# Side-chain swaps in a nanobody against 5-hydroxyisourate hydrolase

Target, 5-hydroxyisourate hydrolase: MSHVTTHVLDSVHGRPAAGLSVRLLHGDVEVATGVTDADGRVSSLGPDQLHEGTYQLVFATGAWFADRGIATFYPEVRIAFGVDGDPHYHVPLLLSPFGYSTYRGS

Starting nanobody (numbered sequentially, not by an antibody scheme): QWQLVESGGGLVQAGGSLRLSCTASGFTFPIIRMAWYRQTAGNEREWVAFINDGGITEYAKSVKGRFTISRDNAKNTVYLQMNSLKPEDTAVYYCATVTPDPSGENMEFYWGQGTPVTVSS

Computed backbone of the complex, before any changes:
């Protein structure tokens, strides 16, 4: 199981967001990439254990909405978070064209 | 037993107004936001309006300027004031919320049963 996981919901259609590209960065270095599945998950996003430090998840929301003919304020969404010894980090995204929410999951 | 209960739908003439209500009960995690969706036969549900726990709102282009979403946190109730109604606003209107499940690993949409609105020309 990847040290970092995510779950993306599509607020426009009220369902999981499938086919959304996600990148995991450490600084400017790409550690992993993935694409959300039918349930809106990318649970295999990088190694089972990350070095401590600051990471970002980068969600390709602009391309995802554009493929669906939906205008959005967000060409992408970036969520920075710290890795500092916990066994797992879940970083979810509730996505709308002109707003988003995240929280620390488990 | 999480529940969302909508009310206020009905028949109205074009140009008229309706106010929908939705009351949430039984939710154990913070309700990040509440929303209204609508659906016509043979089509996907479409977003109408959102309101978050701090009162920030967002509207679909087709209703902006005519519909107003609001919430009463003391009553766990969200409202949709629909003005200047058009026949194309005819749909079943659904209240929805998104909350983490008890494990915190999943977010899910929770839906009411829907309240029908018919706008006659």
């Amino acid at each position: 199981m990847s040290h970092v996981t995510t779950h993306v919901l599509d607020s426009v259609h009220g369902r999981p967001a499938a086919g959304l590209s996600v990148r995991l960065l450490h600084g400017d270095v790409e550690v992993a990439t993935g694409v959300t599945d039918a349930d809106g998950r990318v649970s295999s996003l990088g190694p089972d254990q990350l070095h401590e430090g600051t990471y970002q998840l980068v969600f390709a929301t602009g391309a995802w909405f554009a493929d669906r003919g939906i205008a959005t304020f967000y060409p992408e969404v970036r969520i920075a978070f710290g890795v500092d010894g916990d066994p797992h980090y879940h970083v979810p995204l509730l996505l709308s064209p002109f707003g988003y929410s995240t929280y620390r999951g488990s | 037993q999480w529940q969302l209960v909508e009310s206020g739908g009905g028949l109205v003439q074009a140009g008229g107004s309706l106010r929908l209500s939705c009351t949430a009960s039984g939710f154990t995690f913070p309700i990040i936001r509440m929303a209204w969706y609508r659906q016509t036969a043979g089509n996907e549900r479409e977003w109408v309006a959102f309101i978050n726990d701090g009162g920030i709102t967002e509207y679909a282009k087709s209703v902006k300027g005519r519909f107003t979403i609001s919430r009463d946190n003391a009553k766990n109730t969200v409202y949709l004031q629909m003005n200047s109604l058009k026949p194309e606003d005819t749909a079943v209107y659904y209240c929805a919320t998104v909350t983490p499940d008890p494990s915190g690993e999943n977010m899910e949409f929770y839906w009411g049963q829907g309240t029908p609105v018919t706008v006659s020309s």

However plausible they look, all structures and binding effects here were predicted, not measured.

## Mutant 1

With binder swaps I to L at position 32, E to Y at 58 and E to S at 105, predicted affinity declined steeply. E58, in CDR2, had hydrogen-bonded to the backbone of target F98, and the backbone of E105, in CDR3, to target H90. No reliable pose emerged to explain the loss, and the starting design stayed.

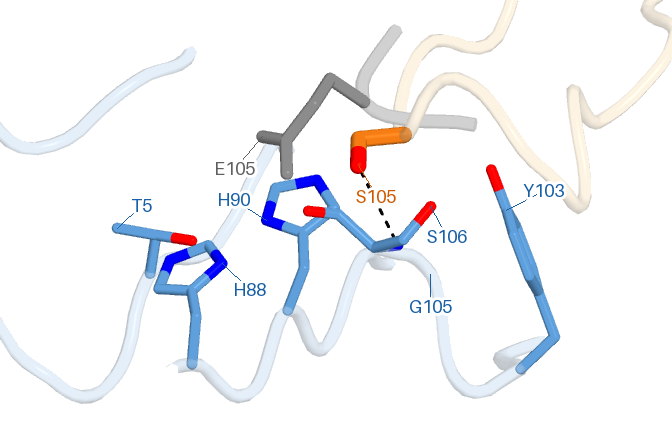
E to S at position 105 near target H88, H90 and Y103, with the old side chain gray, the new orange and target residues blue. In every panel, a dashed line is a polar contact in that particular model; only those that persist from model to model count as bonds in the text.

## Mutant 2

Changing R to E at position 33, P to V at 100 and P to D at 102 tightened the predicted hold. In CDR1, E33 still hydrogen-bonded to target S11 and touched target L94, but lacked arginine's bond to target S96. In CDR3, V100 met target Y103 as proline had, and position 102 still made no lasting contact. These contacts did not explain the gain. All three swaps were carried forward in the best design so far.

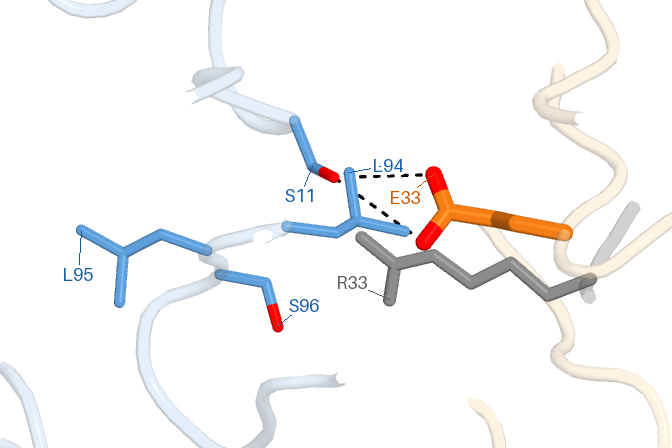
R to E at position 33, beside target S11, L94 and S96.

## Mutant 3

Swapping N to Q at position 106 and F to Y at 109 greatly destabilized the modelled complex. Q106 still hydrogen-bonded to target R41, but the backbone bonds from binder positions 105 and 106 to target Y103 disappeared. Y109 stayed against target L9, G14 and R15, trading packing with target D10 and S11 for a bond to the target D10 backbone. Either larger side chain may have displaced CDR3.

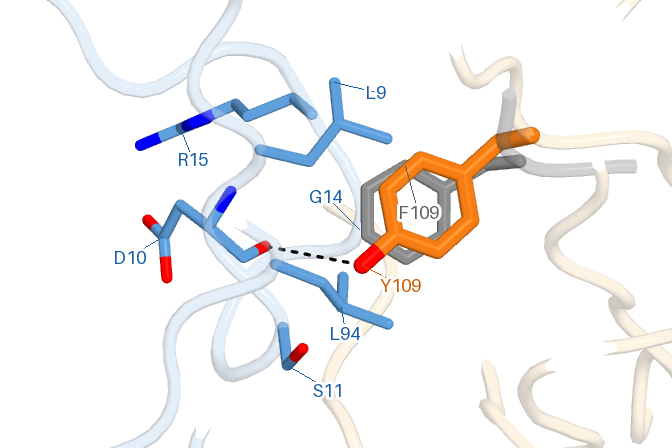
F to Y at position 109, among target L9, D10, G14 and R15.

## Mutant 4

For E to R at position 33, V to L at 100 and E to R at 105, the computed verdict was roughly neutral for binding. R33 and L100 kept their predecessors' contacts, while R105 exchanged a backbone bond to target Y103 for a hydrogen bond to target H88. Position 33 apparently accepted either charge, though effects could have cancelled. Nothing was carried forward.

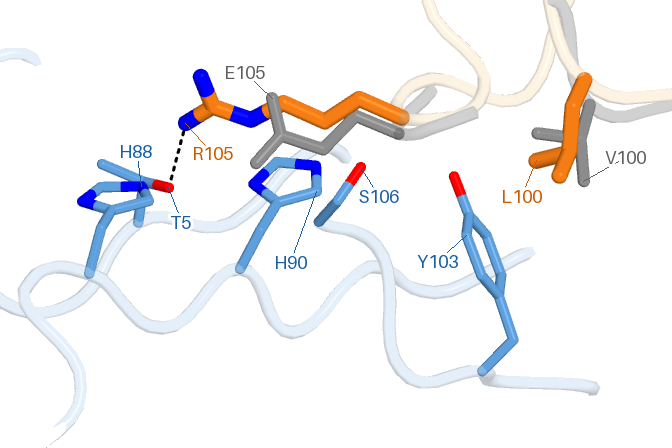
E to R at position 105 and V to L at 100, near target H88, H90 and Y103.

## Mutant 5

With I to V at position 32, G to D at 104 and N to P at 106, predicted affinity declined. V32 settled against target Y103, but D104 found no steady partner, and the binder's backbone bonds from 105–107 to target Y103 vanished. Proline lacks asparagine's side-chain amide and restricts the backbone, which may explain both that and the lost bond to target R41.

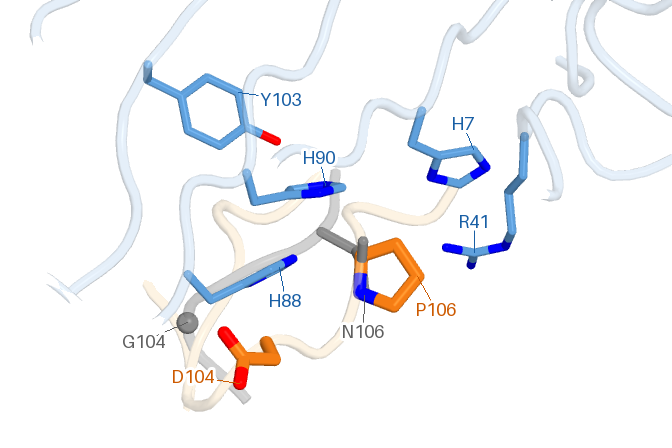
N to P at position 106 and G to D at 104, near target R41, H90 and Y103.

## Mutant 6

Changing E to M at position 105 and M to K at 107 left the predicted hold far looser, with no trustworthy pose. M107 had nestled against target P92, L93, L94 and Y103. Burying lysine's charge on that largely nonpolar patch was probably costly, although the swap was not tested alone.

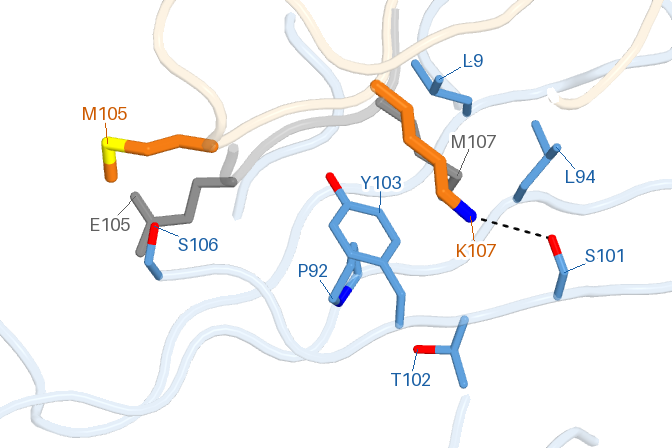
M to K at position 107 and E to M at 105, near target P92, L94 and Y103.

## Mutant 7

Swapping F to Y at position 50, E to T at 58 and G to Y at 104 destabilized the modelled complex. In CDR2, Y50 lost contact with target S96, and T58, probably too short, lost glutamate's hydrogen bonds to target S96 and F98. Y104, like glycine before it, only grazed the target.

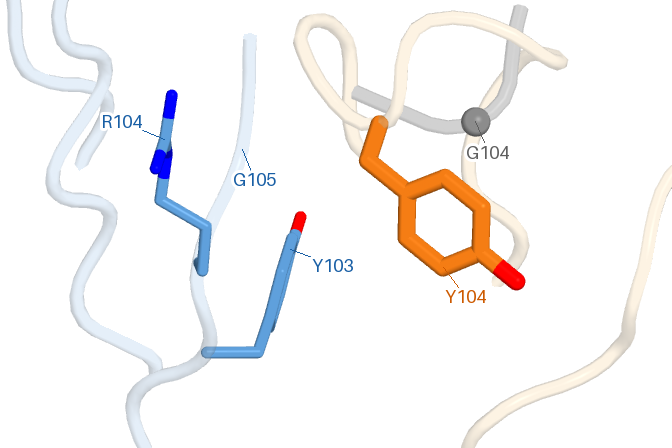
G to Y at position 104, beside target Y103, R104 and G105.

## Mutant 8

For V to L at position 100 and N to H at 106, the computed verdict was strongly destabilizing, and the binder could not be placed reliably. Since mutant 4 had tolerated L100, suspicion fell on histidine, whose ring may not have fitted where asparagine bonded to target R41.

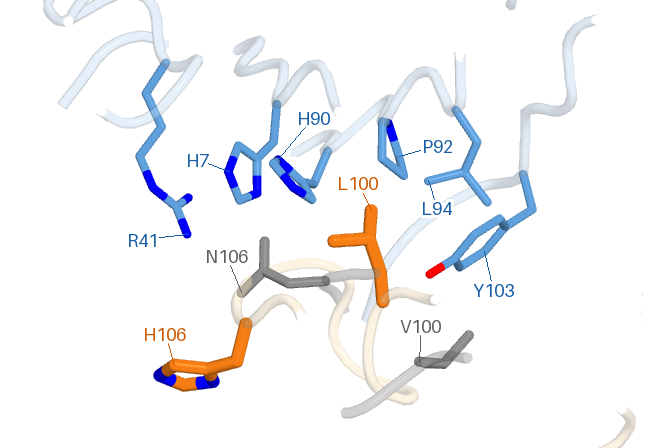
V to L at position 100 and N to H at 106, near target R41 and Y103.

## Mutant 9

With V to P at position 98 and E to Y at 105, predicted affinity declined. P98 still touched target L94, and Y105 spread across target T5, R41, H88 and H90. However, binder E33, F50 and M107 lost their packing with target L94, S96 and L93 respectively. The new contacts seemingly did not repay those losses along the target's strands.

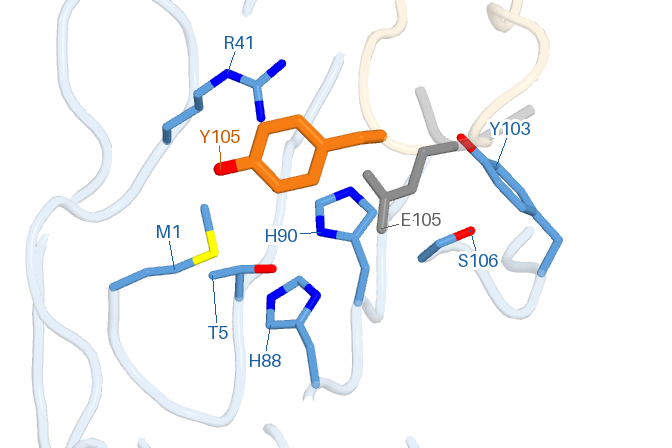
E to Y at position 105, among target T5, R41, H88 and H90.

## Mutant 10

Changing P to R at position 30, I to L at 32 and V to L at 100 made the predicted hold much looser. Neither new CDR1 residue held a contact, and L100 still met target Y103. Elsewhere, binder N106 lost its bond to target R41, and E33 and M107 came away from target L94 and P92 respectively, suggesting an indirect effect through loop shape.

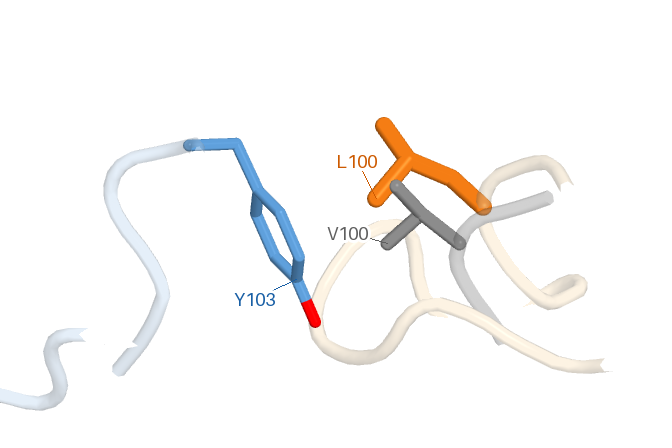
V to L at position 100, beside target Y103.

## Mutant 11

Swapping E to M at position 33, M to L at 107 and F to L at 109 severely destabilized the modelled complex, leaving no dependable pose. E33 had bonded to target S11, M107 had covered target P92–L94, and F109 had lain across target L9–S11, G14 and R15. Leucine preserved hydrophobicity but perhaps lacked methionine's reach and phenylalanine's flat face.

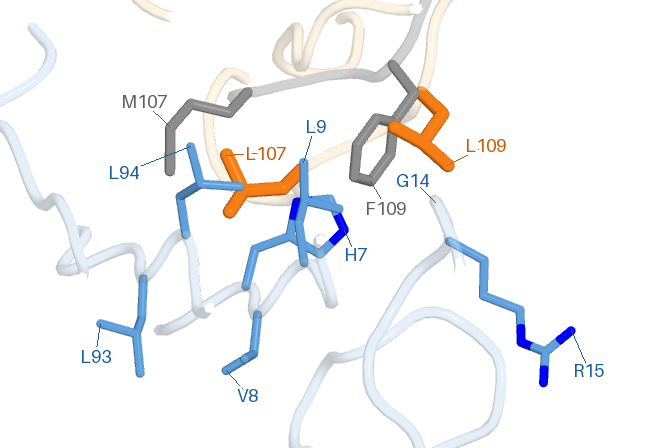
M to L at position 107 and F to L at 109, overlaid on the earlier design's pose near target L9, R15 and L94.

## Mutant 12

For I to S at position 32, N to H at 106 and E to L at 108, the computed verdict was strongly destabilizing, again without a credible pose. I32 and E108 had only brushed the target, so H106, shared with mutant 8, seemed the likeliest cause.

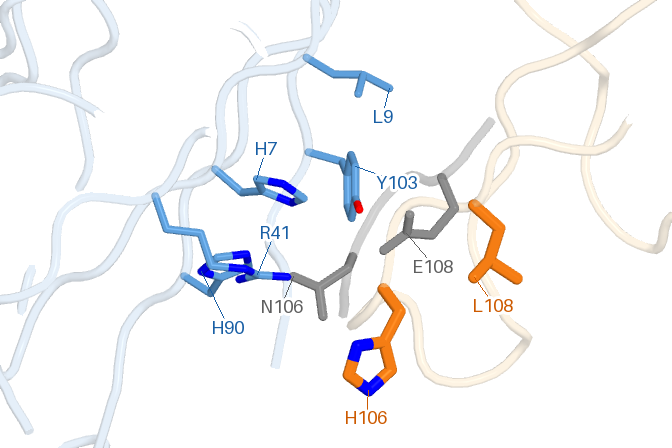
N to H at position 106 and E to L at 108, near target H7, L9 and R41.

## Mutant 13

With E to R at position 58, E to R at 108 and F to L at 109, predicted affinity fell sharply. R58 lost the bonds to target S96 and F98, plausibly because arginine's side chain donates hydrogen bonds where glutamate's accepts them. R108 had no steady partner, and of phenylalanine's broad footprint, L109 retained only target G14.

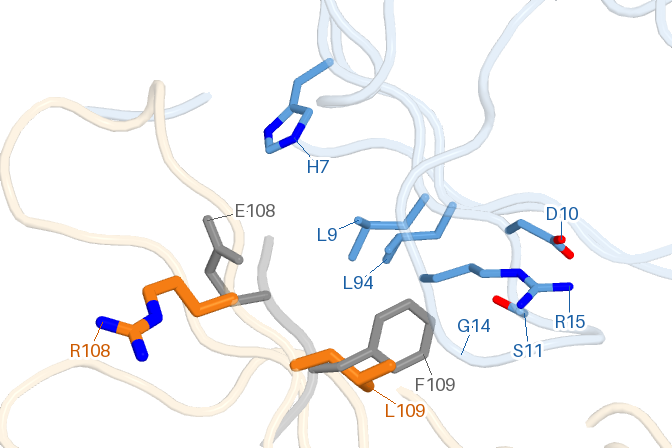
F to L at position 109 and E to R at 108, near target L9, G14 and R15.

## Mutant 14

Changing E to V at position 33, E to I at 105 and M to F at 107 loosened the predicted hold. I105 touched target H90, and F107 extended to target L9, S101 and T102. Both lost their backbone bonds to target Y103, however, and nonpolar V33 gave up the bond to target S11. Extra packing apparently failed to compensate.

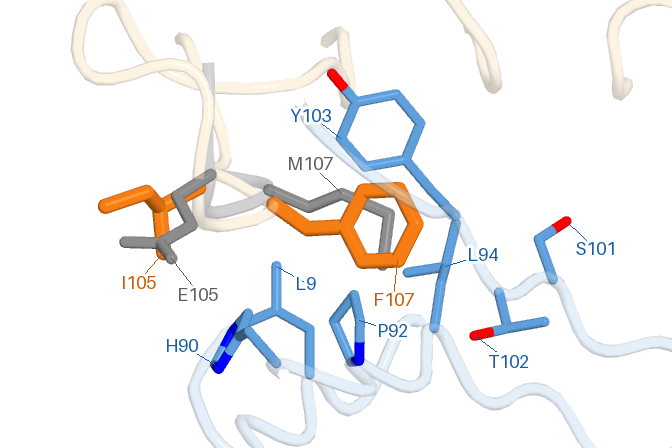
M to F at position 107 and E to I at 105, near target H90, L94 and Y103.

## Mutant 15

Swapping I to Y at position 32, E to A at 58 and E to I at 105 destabilized the modelled complex. Y32 made no lasting contact, while the I105 backbone bonded to target R41 and H90. A58 still touched target F98 but lost glutamate's hydrogen bonds, which may have mattered more, along with contacts lost at binder E33 and F50.

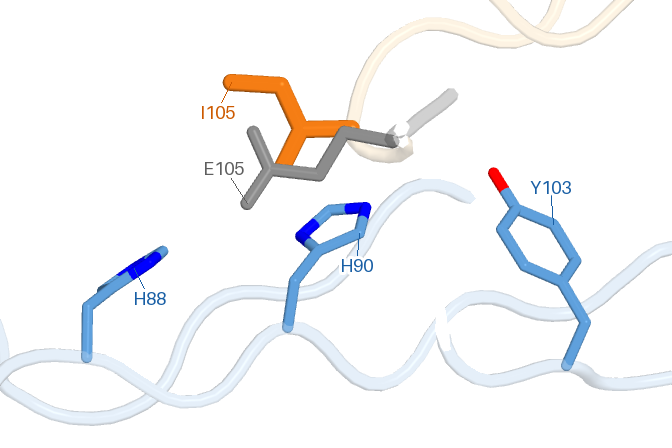
E to I at position 105, near target H88, H90 and Y103.

## Mutant 16

For F to D at position 29 and P to R at 30, the computed verdict was stabilizing for binding. Neither CDR1 position steadily touched the target before or after. In CDR3, the G104 backbone took over from E105 in bonding to target Y103, E105 gained bonds to target R41 and H88, and M107 left target P92 and L93. The benefit was presumably indirect and could not be assigned to either swap. Both joined the best design so far.

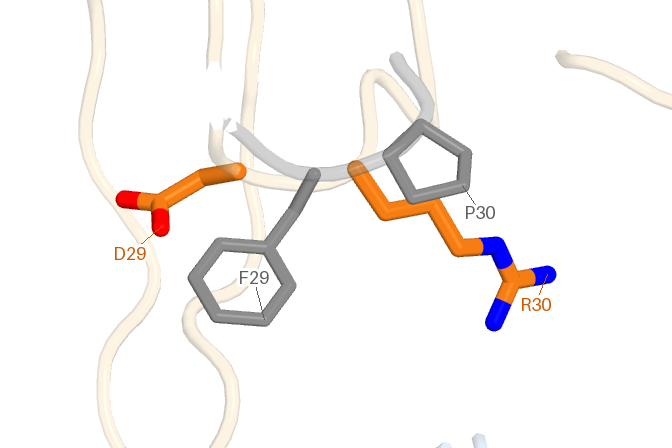
P to R at position 30 and F to D at 29, with the old binder overlaid on the new pose and no target residue near enough to draw.

## Mutant 17

With V to L at position 100, N to P at 106 and M to L at 107, predicted affinity dropped far below that of mutant 16. L100 still met target Y103, but P106 lost the bond to target R41. L107 shifted from target H7 and Y103 toward target P92 and L94. Binder E58 also lost its bonds to target S96 and F98, suggesting disruption beyond CDR3.

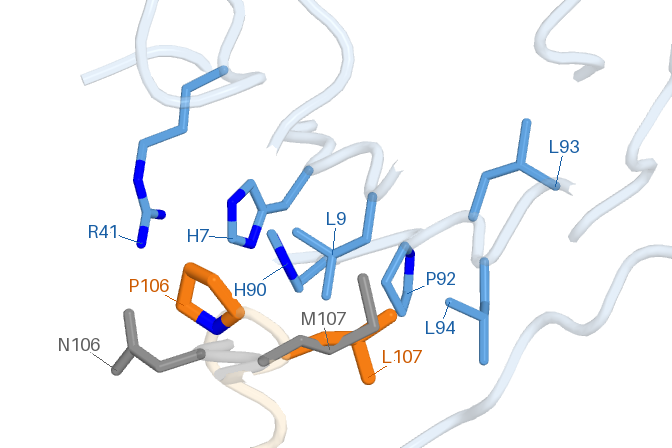
M to L at position 107 and N to P at 106, near target H7, R41, P92 and L94.

## What this target wants from a binder

Mutant 16 was the best overall, with far better predicted binding than the start and moderate confidence in its interface. It carried F to D at position 29, P to R at 30, R to E at 33, P to V at 100 and P to D at 102.

Final sequence: QWQLVESGGGLVQAGGSLRLSCTASGFTDRIIEMAWYRQTAGNEREWVAFINDGGITEYAKSVKGRFTISRDNAKNTVYLQMNSLKPEDTAVYYCATVTVDDSGENMEFYWGQGTPVTVSS

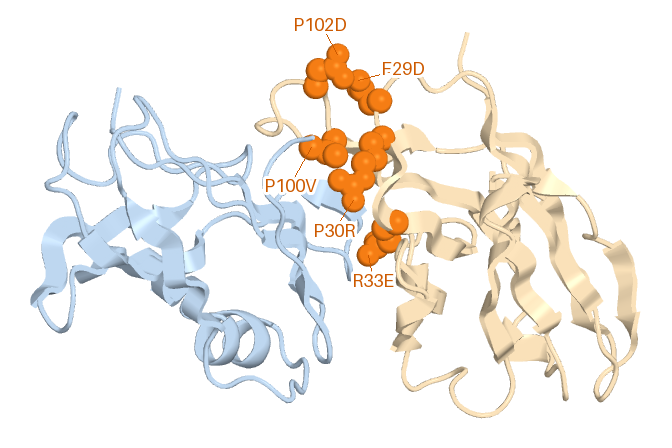
The final complex, with the target pale blue, the binder pale orange and side chains differing from the start as orange spheres.

The predictions favored keeping the binder's core contacts: a phenyl ring at 109 against target L9, G14 and R15; flexible, nonpolar methionine at 107 by target L9 and Y103; a short amide at 106 for target R41; and glutamate at 58 for target S96 and the nearby backbone. Every mutant altering these fared worse, though always with accompanying swaps.

Around them, binder F50, V98 and V100 supplied nonpolar contact with target S96, L94 and Y103 respectively. Framework residues Y37, W47 and W111 met the target's S11–G14 stretch, and binder E44 formed a salt bridge with target R15, but these four were never varied.

The predicted gains came from CDR1 and CDR3 swaps that spared the core. The models argued against a charge or leucine at 107, proline or larger residues at 106, and trading established hydrogen bonds for extra packing. They also suggested caution at binder I32, since every mutant changing it lost ground despite its light contact.